Designing a minibinder against 2-amino-4-deoxychorismate dehydrogenase

How can a small helical protein grip a surface where greasy side chains lie among charged ones? Covering the former pays, but covering the latter costs their water shell and usually calls for a polar partner. This site on bacterial 2-amino-4-deoxychorismate dehydrogenase poses that problem to a 65-residue minibinder. The structures, and every verdict on whether binding rises, falls or holds, are computed rather than measured.

Target sequence: MKVLGIAGSPREKSNSLYYLNCALEEIEKAGIATEVIALRDKKIEPCSACYDCREARLCTINDDFGEIFDKMLKAEGIVLSTPVYVSSITVPLMSVLQRSAFVAHWGGKMLMGKVGAPITVAQRAGQNMALSQMLMWYFFNGMTVPGSIYWNVCIAGTRGARDPEKDEIGIQTLKAFGKNMSAVMKKIFV

Starting binder: GVDEFLRRNYPFIEKTFKLMIIRSGGRDPSKVPEEEKRELMREIARRLMLYPIYDKDGSLEKMLQ

Predicted complex (target, then binder):
């Protein structure tokens, strides 16, 4: 079993990557392999609504999306983590979600039965709006979303703002999520 | 392997190759160097072999039941 973590931040050292690793560490402790893709160094064009994937069964825009989608298919679990920009997820992450949803849907729900949940981080607000966007992606793709002890929302800032290490509730939530996700995966993928 | 899959599905994979050339820069697929065409068509084949088969053979129905 394998879990793919996708970090949507444009920043090299990001709070969303920090929180993603909090969850992934618990998943690894449970004996499940993890891998992280950071989108900051990927070339990902927005979906062009060409609908080529309906017949081609892959996205015909030849950039870094193809490798990311290949890894999504190889993983039993997918965890998304992103900063919140104006109550929304980052543009690279939105491009990944839209293109993967189209390819998976027209290919006969290629992501069906996978497990995962989203993680959001912001200094003040917007986490639940961005979380809801990502939850719709999981639902549309027929995936199972394990819960935690709270929403997977985290409070931290960048460039001298609030440190993620001081977000005790956020850290506890993501560790509990990682443990619960591992338990759910072990029951589903026996 | 990949070469056998590519042979068996050549018209489909070549159509996809042409679409990728058009969508990724608006180039003329007929003017793509043969080595670049070969490499891209092999990559398309590898991905299609990776992707679940959800076609008319009933694979989708098994997933949805």
């Amino acid at each position: 079993m394998k879990v793919l973590g996708i970090a949507g931040s444009p920043r090299e050292k990001s709070n969303s990557l920090y929180y993603l690793n909090c969850a992934l560490e618990e998943i690894e402790k449970a004996g499940i392999a993890t891998e992280v893709i950071a989108l900051r160094d990927k070339k990902i064009e927005p979906c062009s609504a060409c609908y080529d994937c309906r017949e081609a069964r892959l996205c015909t825009i030849n950039d870094d999306f193809g490798e990311i989608f290949d890894k999504m298919l190889k993983a039993e679990g997918i965890v998304l983590s992103t900063p919140v920009y104006v109550s929304s997820i980052t543009v690279p992450l939105m491009s990944v979600l839209q293109r993967s949803a189209f390819v998976a849907h027209w290919g006969g729900k290629m992501l069906m039965g996978k497990v995962g949940a989203p993680i959001t981080v912001a200094q003040r607000a917007g986490q639940n709006m961005a979380l809801s966007q990502m939850l719709m992606w999981y639902f549309f793709n027929g995936m199972t979303v394990p819960g935690s002890i709270y929403w997977n929302v985290c409070i931290a800032g960048t460039r001298g703002a609030r440190d993620p290490e001081k977000d005790e509730i956020g850290i506890q939530t993501l560790k509990a999520f990682g443990k619960n996700m591992s338990a759910v995966m072990k029951k589903i993928f026996v | 392997g990949v070469d056998e899959f590519l042979r068996r599905n050549y018209p489909f994979i070549e159509k996809t190759f042409k679409l990728m050339i058009i969508r990724s820069g608006g180039r003329d697929p007929s003017k793509v160097p043969e080595e670049e065409k070969r490499e891209l068509m092999r990559e398309i084949a590898r991905r299609l072999m990776l992707y679940p088969i959800y076609d008319k053979d009933g694979s989708l129905e098994k997933m949805l039941q």

In the starting model, the binder's first helix lies along the target's Cys50 to Thr60 stretch, while its second reaches target Leu58, Asp70, Leu73 and Met110. Each trial mutates the parent, meaning the best binder so far.

1. What does R47F+Y54A do to the starting design? Predicted binding is weaker. Binder Arg47, in helix 2, lies against target Gly66 and forms a salt bridge with Asp70, which phenylalanine cannot do. Binder Tyr54 only grazes target Arg57. The lost charge pair is a plausible cause, but the variant cannot be placed reliably on the target, so its contacts are unknown.

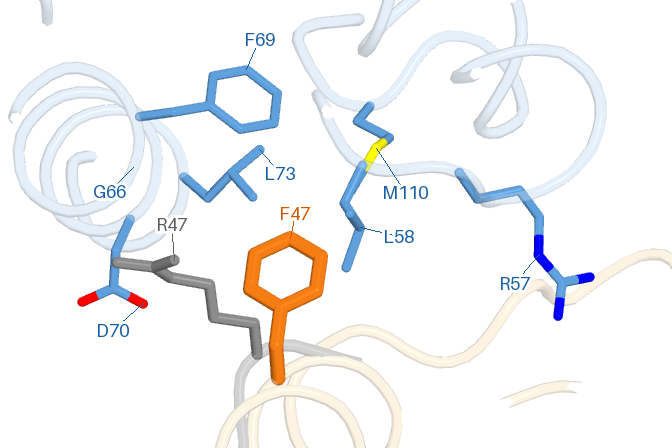
R47F near target Gly66 and Asp70, with the old side chain gray, the new one orange and target residues blue. Throughout, dashed lines are the polar contacts of just the one model drawn; a bond that most other predictions lack is treated as absent in the text.

2. How does L19F+L64I fare? It gives a predicted loss, with an uncertain binding position. Binder Leu19, in helix 1, rests on target Asp52 and Thr60, where a rigid ring may fit less well. Binder Leu64, near the chain's end, has no lasting target contact, though its mutation may still contribute.

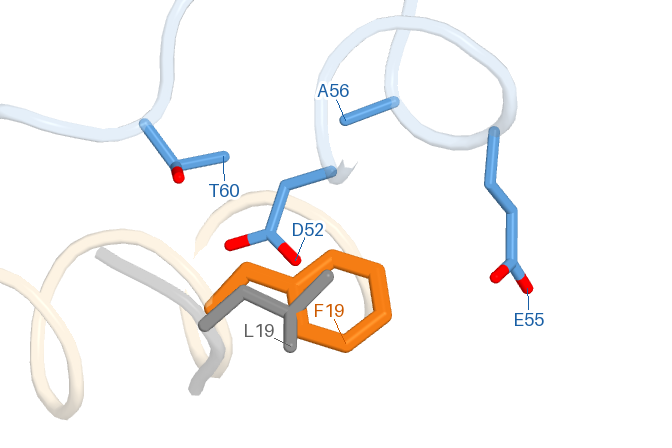
L19F with target Asp52, Glu55, Ala56 and Thr60.

3. What follows from I44L+L48M+L50M, all in helix 2? Computed binding goes down, and no dependable pose emerges. Binder Leu48 sits on target Leu58, which binder Ile44 just brushes, and binder Leu50 lies against target Asp70 and Lys74. All three replacements remain hydrophobic, suggesting that shape matters as well as greasiness.

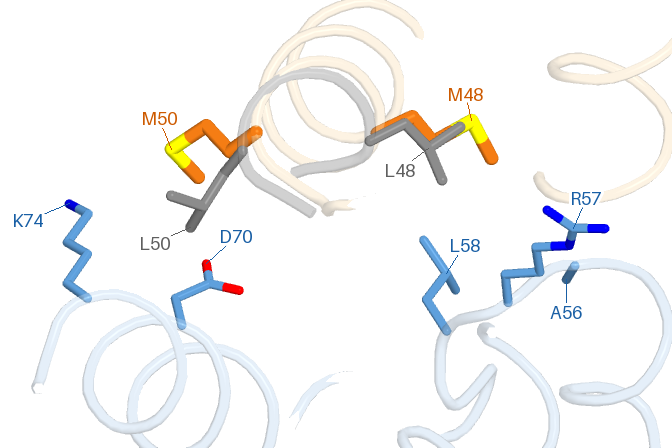
L50M and L48M with target Leu58, Asp70 and Lys74.

4. What is the effect of F12Y+R23I+L64E? The variant is predicted to bind far more weakly, and its placement is unresolved. Binder Arg23, in helix 1, covers target Cys50 and Thr60 and pairs with Asp52; isoleucine has neither its reach nor its charge. Binder Phe12, against target Glu55 and Ala56, gains a hydroxyl, and noncontacting binder Leu64 becomes acidic. The salt bridge is one suspect among several.

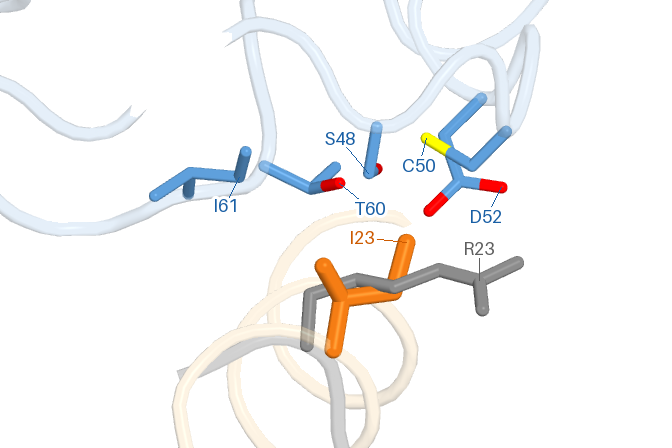
R23I laid onto the parent's pose, with target Cys50, Asp52 and Thr60.

5. Where does L19F+D55S+M63F lead? The modelled interface deteriorates, leaving the pose in doubt. Neither binder Asp55, in a loop, nor Met63, in helix 3, steadily touches the target. The mutation shared with trial 2 again puts a ring where leucine meets target Asp52 and Thr60, adding to the suspicion that it fits poorly.

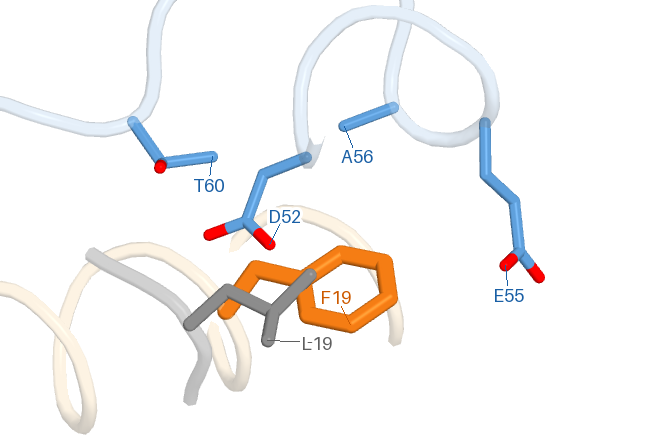
L19F beside target Asp52 and Thr60.

6. How does the binder respond to L40F+R47Q? Predicted binding is weaker, with no trustworthy arrangement of the complex. Glutamine can donate hydrogen bonds but lacks the charge that binder Arg47 offers target Asp70, so polarity alone may be insufficient. Binder Leu40, which skims target Asn62 from helix 2, also grows, confounding the comparison.

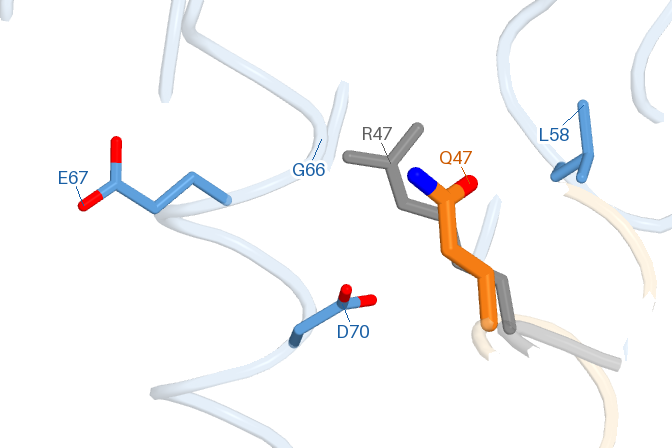
R47Q with target Gly66, Glu67 and Asp70.

7. What happens with I44F+R47M+L60I? There is a large predicted loss, and the variant finds no clear seat. Methionine mimics the long stem of binder Arg47 but cannot pair with target Asp70. Binder position 44 adds bulk near target Leu58, while binder Leu60, in helix 3, has no steady contact to lose. Missing charge and crowding could both contribute.

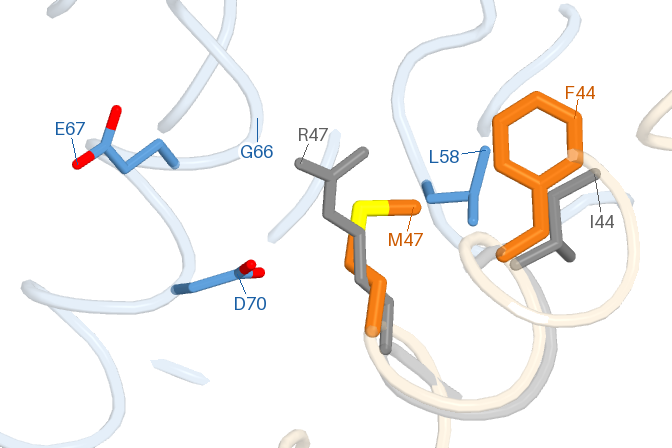
R47M and I44F laid onto the parent's pose, with target Leu58, Gly66 and Asp70.

8. What does R47P+L48F bring? Computed binding goes down sharply, without a credible pose. Proline removes the salt bridge to target Asp70 and, lacking a backbone NH, may disrupt the binder's second helix. Next door, phenylalanine replaces the binder leucine resting on target Leu58. Either could spoil the fit.

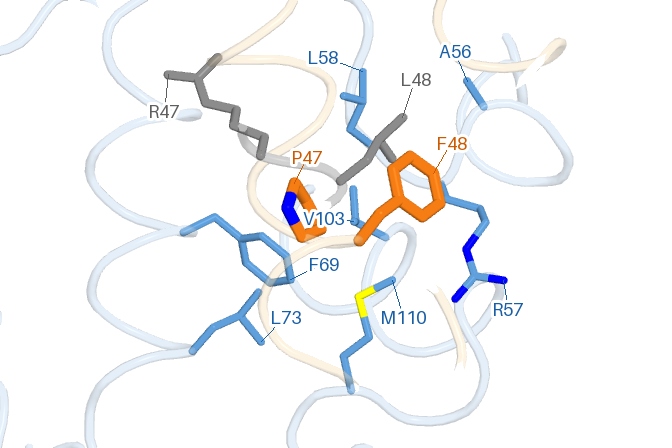
R47P and L48F laid onto the parent's pose, with target Leu58, Phe69 and Leu73.

9. How does E35K+I53L+E61K compare with the parent? The modelled interface improves. In helix 2, binder Ile53 only grazes target Arg57, whereas Leu53 settles against Arg57, Gly107 and Met110. Binder Lys35, like the glutamate before it, makes no steady contact, and Lys61 gains only a light touch on target Arg57 and Gly107. Binder Leu60 and Met63 now reach target Arg57, and binder Leu64 meets target His105. Broader packing may explain the gain, though no mutation is isolated. This variant becomes the parent.

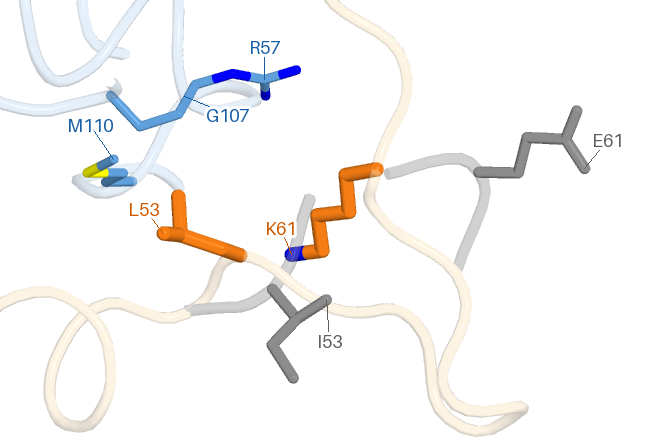
I53L and E61K with target Arg57, Gly107 and Met110.

10. What does L19Y+R23L do to this parent? Predicted binding is much weaker, and the pose is unreliable. Both binder positions face target Asp52 and Thr60. One trades leucine for a larger ring, while the other loses the charge that pairs with Asp52, echoing earlier trials at this patch.

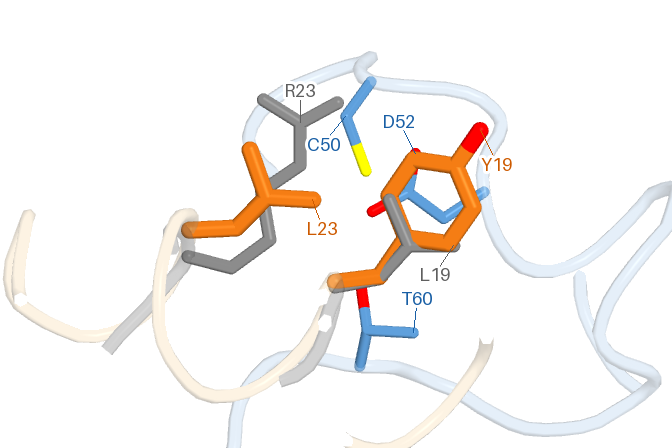
R23L and L19Y laid onto the parent's pose, with target Cys50, Asp52 and Thr60.

11. What comes of I44E+L50M+L64K? The modelled interface deteriorates severely, and the binder's position is uncertain. Binder Leu64 now lies against target His105 and Lys109, so lysine could bring like charges together. Glutamate at binder position 44 puts charge near greasy target Leu58, and methionine alters the side chain facing target Asp70 and Lys74. Their shares cannot be separated.

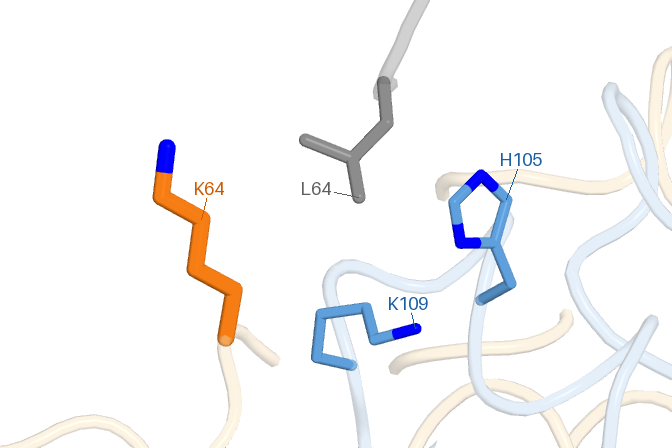
L64K laid onto the parent's pose, with target His105 and Lys109.

12. How does F12M+L19F+Y51F perform? It is predicted to bind much more weakly, with no convincing pose. Binder Tyr51, in helix 2, nestles among target Arg57, Leu58, Phe69, Leu73 and Met110 and hydrogen bonds to Asp70. Phenylalanine keeps the ring but cannot make that bond. The other mutations alter helix 1 against target Glu55, Ala56, Asp52 and Thr60, so the hydroxyl's role stays open.

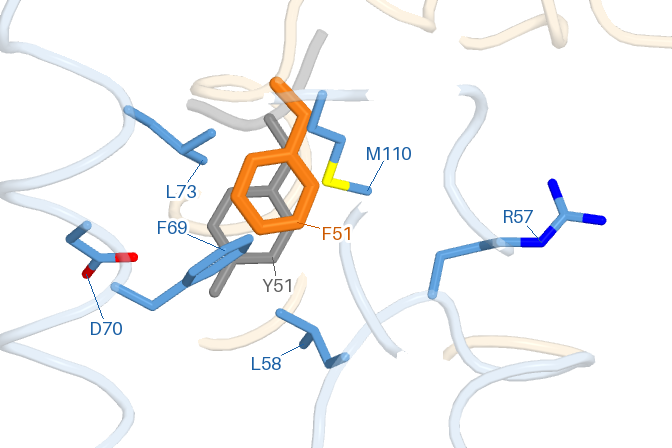
Y51F with target Leu58, Phe69, Asp70, Leu73 and Met110.

13. What is the result of P52V+L60Q? It is a large predicted gain. Binder Gln60 keeps leucine's contact with target Arg57, adds Gly107 and hydrogen bonds to that glycine's backbone. Binder Pro52 touches target Leu73 and Met110, but Val52 does not; instead, binder Tyr54 covers both and hydrogen bonds to the Leu73 backbone. Binder Tyr51 and Leu53 leave target Arg57, and Leu53 also leaves target Met110. Removing proline may let helix 2 rearrange, though the mutations are untested separately. Both are carried forward in the new parent.

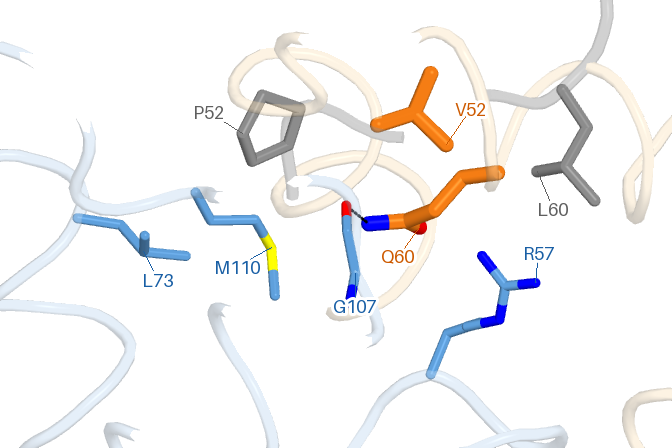
L60Q and P52V with target Arg57, Leu73, Gly107 and Met110.

14. What does F12G+M20I change? Computed binding goes down steeply, and the complex has no well-defined arrangement. Glycine removes the binder ring lying on target Glu55 and Ala56 and tends to loosen helices. Isoleucine is shorter and more branched than binder Met20, which reaches target Thr60. Helix 1 may lose both stability and fit.

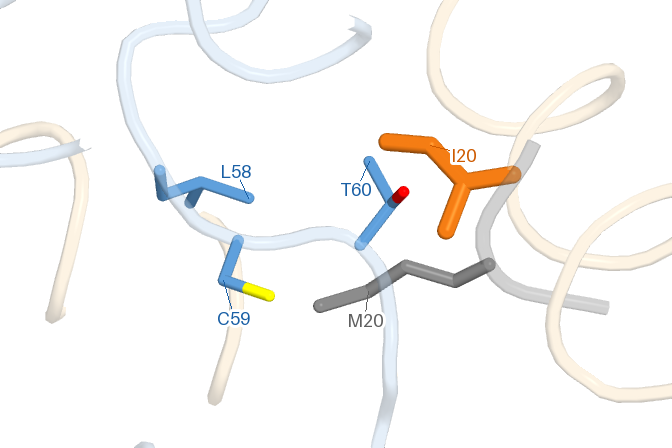
M20I laid onto the parent's pose, with target Leu58, Cys59 and Thr60.

15. How does L50Y+Y54V+S59N turn out? Predicted binding is far weaker. Binder Val54 scarcely reaches target Leu73, losing tyrosine's hydrogen bond and Met110 contact. Binder Tyr50 keeps target Lys74 but loses Asp70, and binder Asn59 lacks the bond that serine's backbone makes to target Arg57. Binder Lys56 and Asp57 also release target Gly108, and binder Gln60 leaves target Arg57. These contacts appear to depend on one another.

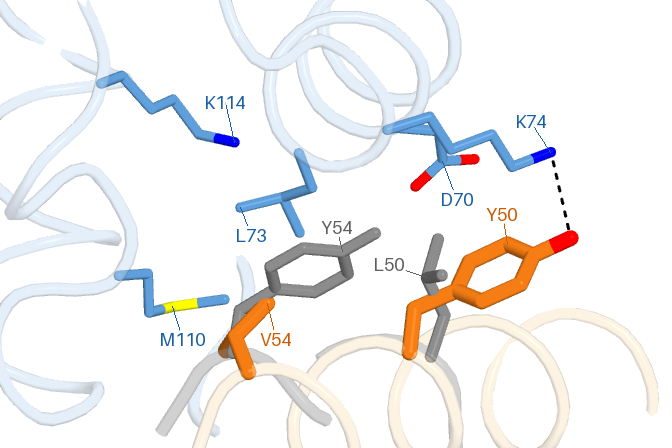
Y54V and L50Y with target Asp70, Leu73, Lys74 and Met110.

16. What effect has R46N+L48Y? The modelled interface deteriorates markedly. Binder position 46 has no steady contact before or after. Binder Tyr48 keeps leucine's contact with target Leu58 and adds packing and a hydrogen bond to the Ala56 backbone. However, binder Tyr54 loses target Met110, and binder Lys56 and Asp57 lose target Gly108. The ring may shift the binder, or asparagine may weaken helix 2; a local gain can cost more elsewhere.

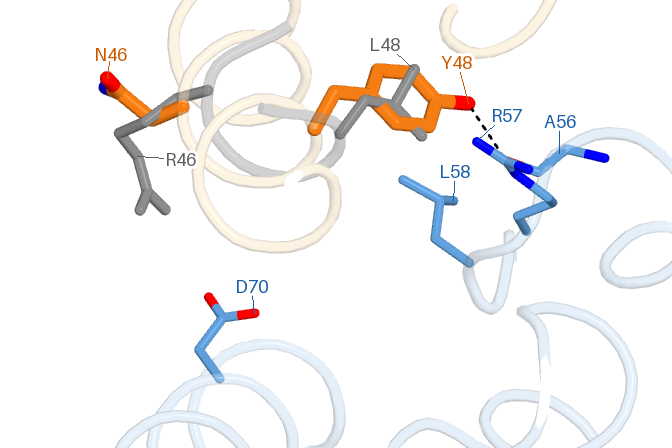
L48Y and R46N with target Ala56, Arg57, Leu58 and Asp70.

17. What about F12L+T16L+Q60V? Predicted binding is essentially unchanged, and the parent stays. Binder Leu12 gives up target Glu55 and Ala56, while position 16 moves from target Leu58 to Ala56. Binder Val60 still touches target Arg57 and Gly107, without the hydrogen bond. The binder also loses Lys15's salt bridge to target Glu55, Arg23's contact with target Cys50 and Tyr51's bond to target Asp70. New packing may compensate: binder Leu50 reaches target Leu73, and binder Tyr51 and Ser59 rest on target Arg57.

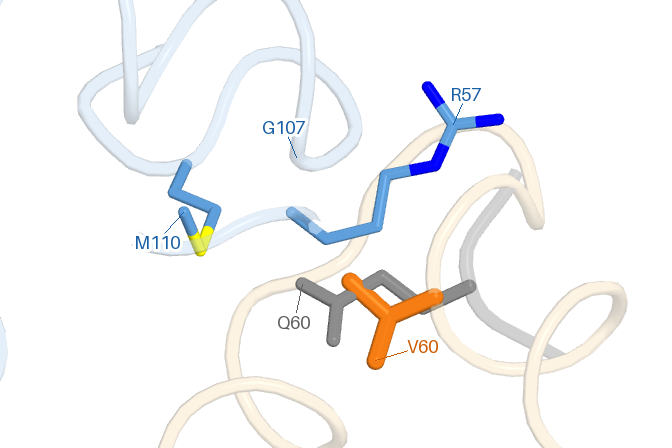
Q60V with target Arg57, Gly107 and Met110.

18. What does M20F+Y51F+M63V yield? It gives a large predicted loss and no dependable pose. Binder Tyr51 again loses the hydroxyl that meets target Asp70, but trial 17 tolerates losing that bond, so it is an incomplete explanation. A ring replacing binder Met20 might crowd target Thr60. Binder Met63 only brushes target Glu55 and Arg57, though valine could unsettle helix 3.

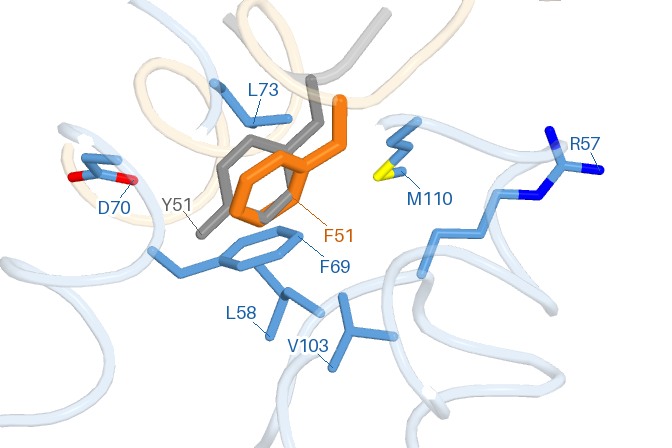
Y51F with target Leu58, Phe69, Asp70 and Leu73.

The best design comes from trial 13 and carries E35K+P52V+I53L+L60Q+E61K. It is predicted to bind far more tightly than the start, with a confidently modelled interface.

Final binder: GVDEFLRRNYPFIEKTFKLMIIRSGGRDPSKVPEKEKRELMREIARRLMLYVLYDKDGSQKKMLQ

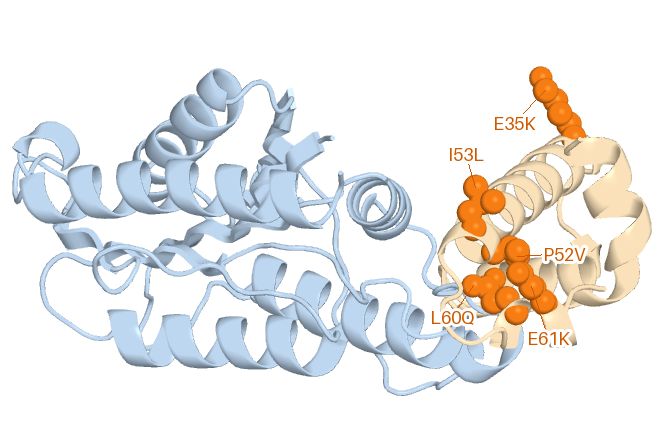
The whole final complex, with the target pale blue, the binder pale orange and side chains that differ from the start as orange spheres.

So what does this target want from a binder? The predictions favor long, positive side chains at binder positions 23 and 47, paired with target Asp52 and Asp70. Around them, they favor binder Leu19 and Met20 on target Thr60, binder Leu48 on target Leu58, and binder Leu50 beside target Asp70 and Lys74. Binder Tyr51 and Tyr54 supply rings for the patch at target Leu73 and Met110, along with hydroxyls capable of hydrogen bonding.

Further along, the favored design has valine in place of proline at binder position 52, and backbone bonds from binder Lys56 to target Gly108 and from binder Ser59 to target Arg57. Binder position 60 packs against target Arg57 and Gly107, as glutamine or, alongside leucines at 12 and 16, as valine.

The predictions discourage neutralizing either arginine, putting rings at binder positions 19, 20 or 48, and shrinking binder Tyr54. Because every trial combines mutations, these preferences remain inferences about individual positions.